The target was a bacterial biotin/lipoyl-binding protein, with the sequence: MHDIKIPKMGQSTVEVDLAKWLVKAGDRVEKGTVLAEVESEKVTLEIESDVAGVVDALLVGENEATEVGVVICRIQPD

The starting nanobody, numbered sequentially along its chain, was: QVQLQESGGGLVQAGESLRLSCAASGGTSSIDVMGWFRQAPGKEREFVASIAVGGGWTYAMDFVKGRFTISRDNSKNTLYLQMNSLKPEDTAVYYCAARREDTAGDDEEEYDYWGQGTQVTVSS

Here is the predicted structure of the unmutated complex.
Amino acid sequence: MHDIKIPKMGQSTVEVDLAKWLVKAGDRVEKGTVLAEVESEKVTLEIESDVAGVVDALLVGENEATEVGVVICRIQPD
Amino acid sequence: QVQLQESGGGLVQAGESLRLSCAASGGTSSIDVMGWFRQAPGKEREFVASIAVGGGWTYAMDFVKGRFTISRDNSKNTLYLQMNSLKPEDTAVYYCAARREDTAGDDEEEYDYWGQGTQVTVSS
Repeated sequence: MHDIKIPKMGQSTVEVDLAKWLVKAGDRVEKGTVLAEVESEKVTLEIESDVAGVVDALLVGENEATEVGVVICRIQPD
Repeated sequence: QVQLQESGGGLVQAGESLRLSCAASGGTSSIDVMGWFRQAPGKEREFVASIAVGGGWTYAMDFVKGRFTISRDNSKNTLYLQMNSLKPEDTAVYYCAARREDTAGDDEEEYDYWGQGTQVTVSS
């Protein structure tokens, strides 16, 4: 099982919003597939899969505040 | 020494597209993030977008969302900016920048290496 986390974002950003999921549990993904859009003030972070596999779980809801370093998605790798 | 060289700028009409390239050379194995900044005449340089060299994320200002796409070809150490639906307010010198820390940052002071810039001019 492979964890997808929110990366570090600038000097003092610790809380962000998961704005949109572009995948759902059961979807097949490849390296580079955009999984989610995460927003902070004037910028958008696109989180991508770094493995090929199948989405196992989405752990944070749309429009839910979350934090840097939190696991937001798990992927069953090929 | 890391060197960054931009190309692909030019004069285009509003609504058209351009693709900017930035070739990285030298000690590039230490580079974790690459990005684009731009500076319009009389204005401060501003962040446009950045990408993790190792993959996993891209980070962009909301004002370019849906119009600009950042990407990278790891085999060529080349960063790209695909600019669609260009507007006159996109007129600027576009700079490639690189950083030795894996952080999605939009502050130019955190970037270690800079290219010389390529001019993009969008006429109405």

All structures and outcomes here were computed, so "tighter" and "weaker" refer to predictions, never to measurements.

The first mutant carried A104L in the nanobody's CDR3. Ala104 made backbone hydrogen bonds with the target's Lys8 and Gly10 and rested against Met9. The mutant was predicted to bind more weakly than the starting design. Leucine reached the target's Pro7, Lys8, Met9 and Leu45, but the bond to Gly10 disappeared, as did the contact between the binder's Thr103 and Met9. The larger side chain probably crowded a closely fitted loop.

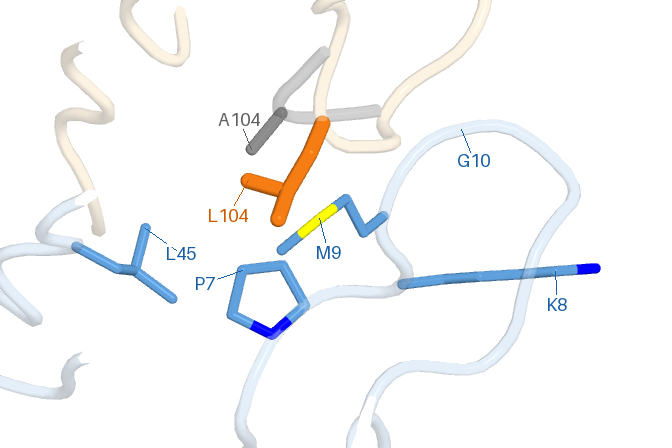
A104L near the target's Pro7, Lys8, Met9, Gly10 and Leu45, with the old side chain gray, the new one orange and target residues blue. Throughout, dashed lines are the polar contacts of just the one model drawn; only those that persist from model to model count as bonds in the text.

W57K replaced a CDR2 tryptophan that lay against the target's Pro7 and Leu45. Predicted binding was far weaker, and the model could not place the nanobody reliably. A flexible, charged lysine is likely a poor substitute for a broad aromatic ring on this nonpolar patch.

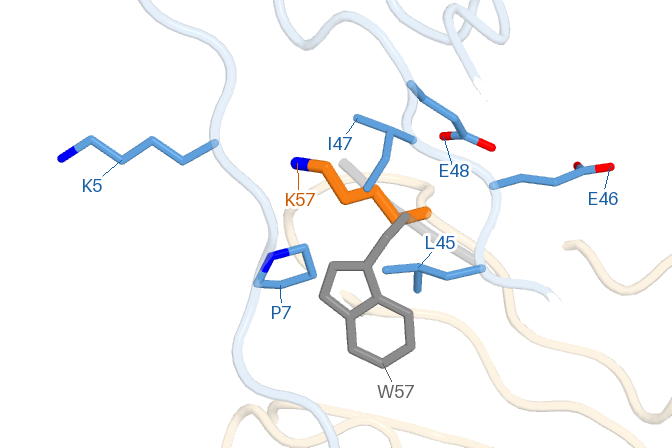
W57K laid onto the earlier pose, near the target's Pro7, Leu45 and Glu48.

G56I altered the neighboring CDR2 residue, whose backbone was hydrogen-bonded to that of the target's Glu48. This mutant was predicted to bind more weakly. Isoleucine kept the bond and touched the target's Asp50, while the binder's Asp62 lost its hydrogen bond to the backbone of target Thr44. Glycine allows backbone angles that other residues resist, so the substitution may have strained the loop.

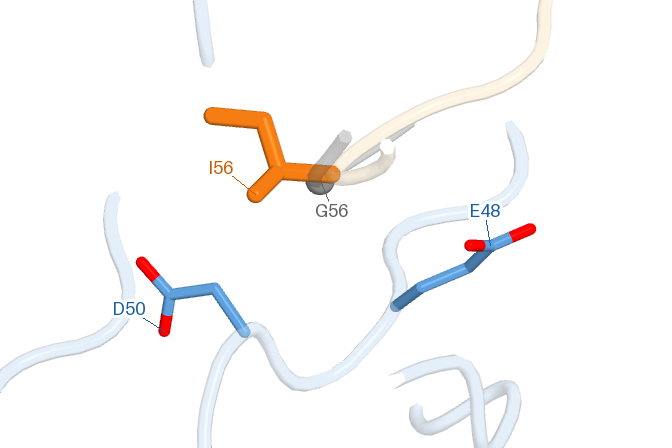
G56I beside the target's Glu48 and Asp50.

V33T+D102N changed Val33 in CDR1, which had no consistent target contact, and Asp102 in CDR3, which only grazed the target's Lys8. The pair was predicted to bind more tightly and became the current lead. Thr33 stayed clear of the target and Asn102 still just brushed Lys8, so the contacts did not explain the gain, and neither mutation could be credited alone.

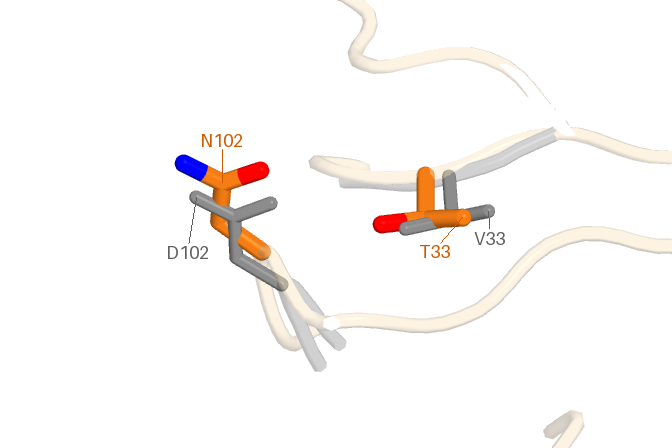
V33T+D102N, with no target residue close enough to be drawn.

G56R+W57S replaced both the glycine paired with the target's Glu48 and the tryptophan covering Pro7 and Leu45. The mutant was predicted to bind much more weakly than the current lead, and its placement was uncertain. Serine is too small to cover that patch, though arginine at position 56 could also have contributed.

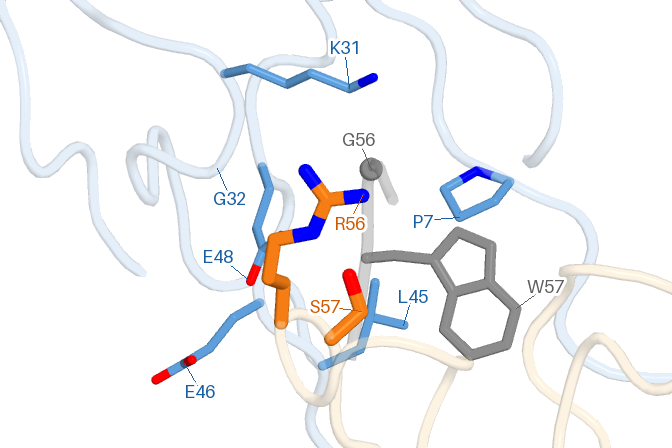
G56R+W57S near the target's Pro7, Leu45, Glu46 and Glu48.

W57I put a different hydrophobic residue in place of the ring lying on the target's Pro7 and Leu45. Much weaker binding was predicted, with no dependable binding mode. Nonpolar character alone was evidently insufficient, which suggested that tryptophan's size and flat shape mattered.

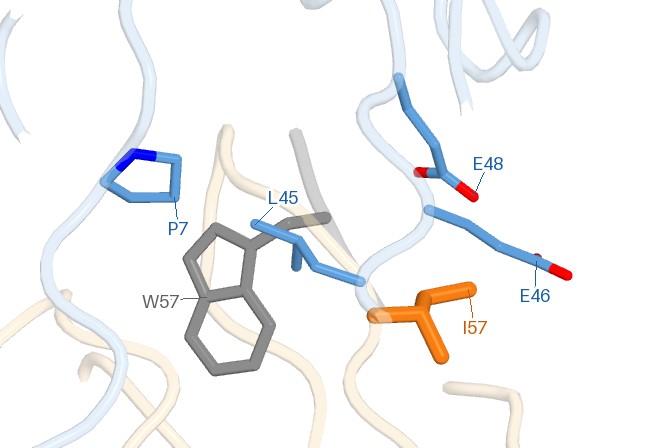
W57I near the target's Pro7 and Leu45.

G56R was then made alone, at the glycine bonded to the target's Glu48. It was predicted to bind far more weakly. Arginine preserved that bond and lay against the target's Asp50 without forming a salt bridge, while the binder's Ala104 lost its bond to Gly10. A positive charge near acidic residues apparently could not repay the cost of giving up glycine.

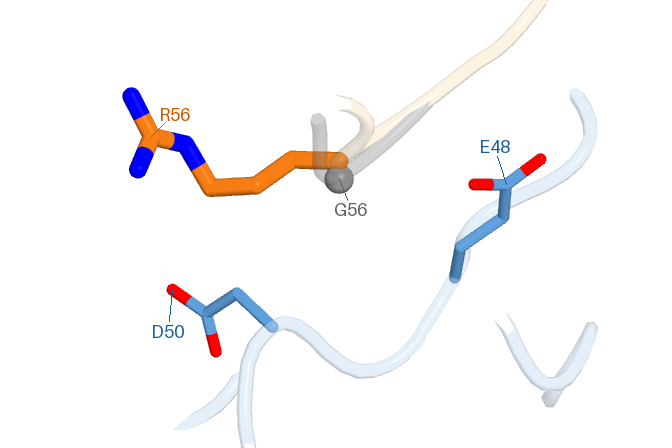
G56R beside the target's Glu48 and Asp50.

G54F+G56L exchanged two CDR2 glycines: Gly54, which had no lasting target contact, and Gly56, the backbone partner of the target's Glu48. The prediction was for much weaker binding. Phe54 found nothing to touch, and Leu56 retained the Glu48 bond while meeting Asp50. Either mutation may have restricted the shapes available to the loop.

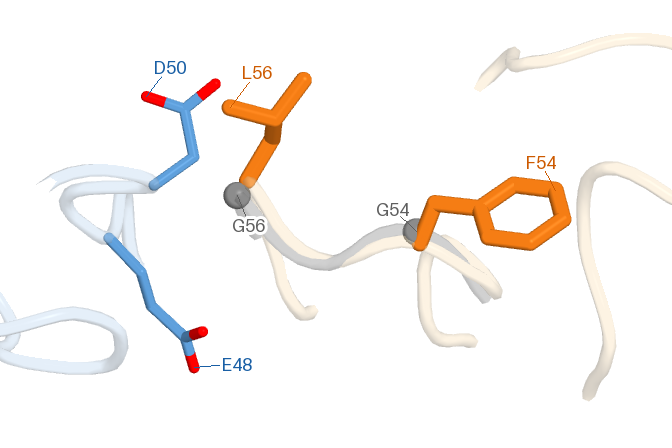
G54F+G56L with the target's Glu48 and Asp50.

G56I returned, now on the lead containing Thr33 and Asn102, where Gly56 still paired with the target's Glu48. In this setting it was predicted to bind far more weakly. Isoleucine again held Glu48 and touched Asp50. The binder's Glu110 gained a hydrogen bond to the backbone of target Gln11, but its Thr58 lost a side-chain bond to target Glu46. The shared cost at position 56 thus seemed to be the loss of glycine itself, since the contacts lost elsewhere varied.

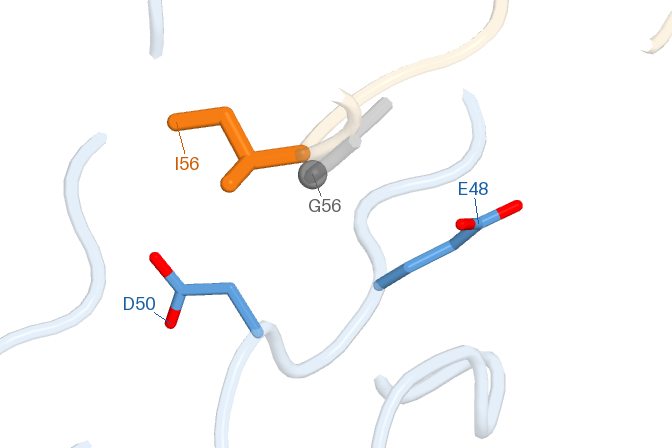
G56I on the current lead, beside the target's Glu48 and Asp50.

Y59W+E110K changed Tyr59 in CDR2, which nestled against the target's Met9, Val43 and Leu45, and Glu110 in CDR3, which lightly touched Gly10 and Gln11. This mutant was predicted to bind much more weakly. Trp59 kept the same partners, Lys110 had none, and the binder's Glu101 gained a salt bridge with target Lys8. The bulkier ring or the charge reversal could have been responsible; the contacts did not settle which.

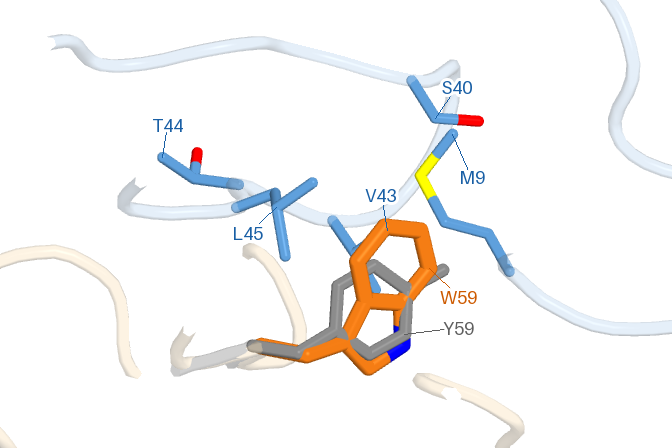
Y59W among the target's Met9, Val43, Thr44 and Leu45.

G56K+T58Y altered the binder residues whose backbones paired with the target's Glu48 and Glu46, respectively; Thr58 also bonded to Glu46 through its side chain. Far weaker binding was predicted, and no trustworthy arrangement of the complex emerged. The larger side chains may have disturbed the pairing with the target strand, but their effects could not be separated.

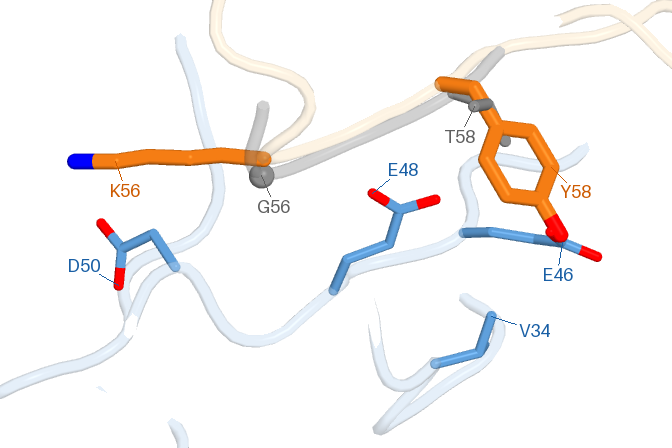
G56K+T58Y laid onto the earlier pose, near the target's Glu46, Glu48 and Asp50.

N102D+E109D restored aspartate at a CDR3 position that skimmed the target's Lys8 and shortened Glu109, which had no regular partner. Predicted binding was essentially unchanged, and the current lead was retained. Asp102 skimmed Lys8 as before, and Asp109 remained uninvolved. This hinted that V33T had mattered more in the earlier gain, although the accompanying E109D left that unproven.

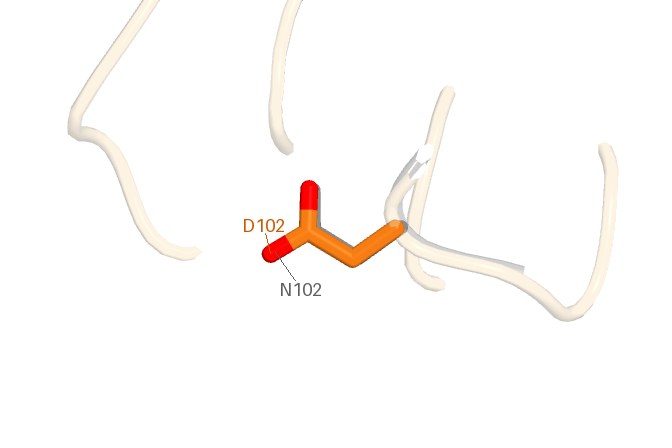
N102D, with no target residue near enough to be shown.

G105S added a small polar side chain to a CDR3 residue in faint contact with the target's Gly10. The mutant was predicted to bind more tightly and took over as the current lead. Serine's own contact remained faint. Elsewhere, the binder's Tyr59 gained contact with target Thr44 and its Glu110 bonded to the Gln11 backbone, while its Met61 left target Val43. Serine may have acted indirectly, steadying CDR3 in a useful shape.

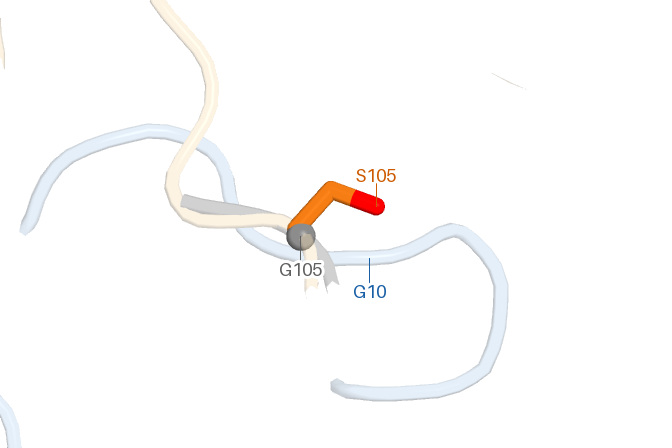
G105S beside the target's Gly10.

N102R+A104L changed Asn102, at the fringe of the target's Lys8, and Ala104, backbone-bonded to Lys8 and Gly10. The pair was predicted to bind far more weakly. Arg102 lost touch with the target. Leu104 kept its backbone bonds this time and reached Pro7, Met9 and Leu45, but the binder's Tyr59 lost contact with Met9 and Thr44. Crowding by leucine again seemed plausible, and repulsion between arginine and Lys8 may have added to it.

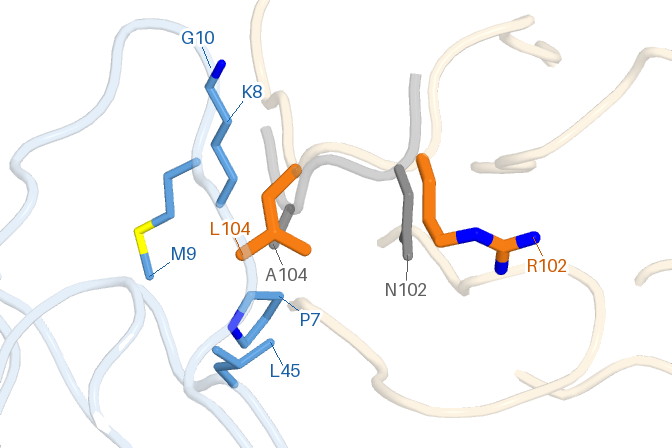
N102R+A104L near the target's Pro7, Lys8, Met9, Gly10 and Leu45.

Y59P replaced the tyrosine that now lay against the target's Met9, Val43, Thr44 and Leu45. Binding was predicted to be much weaker, and the model gave no reliable docking position. Proline removes the aromatic surface and restricts the backbone, which here probably distorted the segment running alongside the target strand.

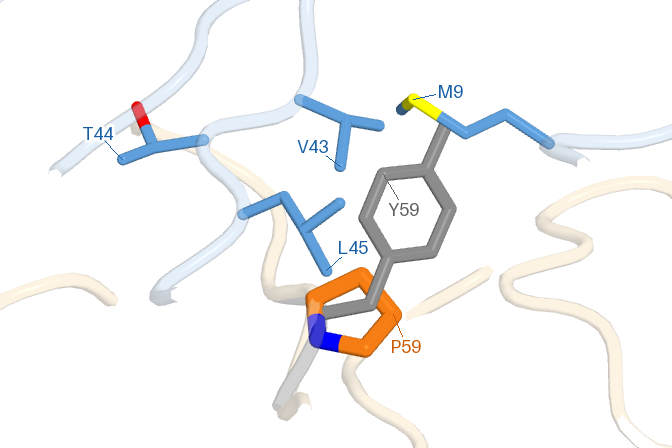
Y59P near the target's Met9, Val43, Thr44 and Leu45.

T58V+S105T changed Thr58, bonded to the target's Glu46 through backbone and side chain, and Ser105, which brushed Gly10. This mutant was predicted to bind more tightly and became the current lead. Val58 kept only the backbone bond, Thr105 still brushed Gly10, and the binder's Glu101 formed a salt bridge with target Lys8. Valine suits an extended strand and threonine may have stiffened CDR3, but neither mutation was tested alone.

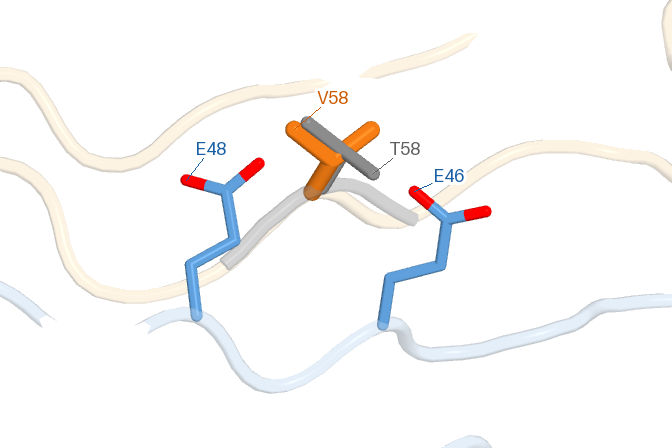
T58V beside the target's Glu46 and Glu48.

That mutant was the best design overall. It carried V33T, T58V, D102N and G105T, had a confidently modelled interface, and was predicted to bind far more tightly than the starting nanobody.

Its sequence was: QVQLQESGGGLVQAGESLRLSCAASGGTSSIDTMGWFRQAPGKEREFVASIAVGGGWVYAMDFVKGRFTISRDNSKNTLYLQMNSLKPEDTAVYYCAARRENTATDDEEEYDYWGQGTQVTVSS

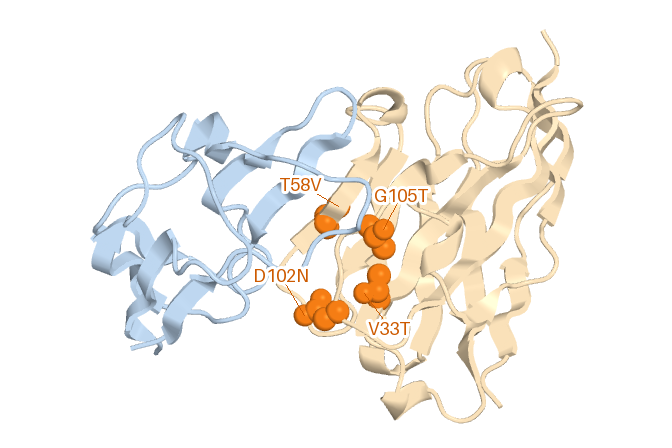
The final complex, with the target pale blue, the binder pale orange and side chains that differ from the start as orange spheres.

The predictions favored a binder that paired its backbone with the target's strand edge and adjoining loop: Gly56 with Glu48, Val58 with Glu46, Ala60 with Thr44 and Asp62 with Lys42. Along that stretch they favored glycine at 56, tryptophan at 57 over the target's Pro7 and Leu45, and tyrosine at 59 against Met9, Val43 and Leu45. A compact, branched residue served at 58, where the hydroxyl was dispensable.

On the target's loop around Lys8, the predictions favored a small Ala104 bonded to Lys8 and Gly10, with serine or threonine at 105. In the best design, the binder's Thr103 rested on Lys8 and Met9, its Glu101 paired with Lys8, and its Glu110 bonded to Gln11. The changes to avoid were added bulk at 56 or 104, loss of the ring at 57 and proline at 59. Extra positive charge near Lys8 also looked unpromising, with the binder's Arg99 already close by.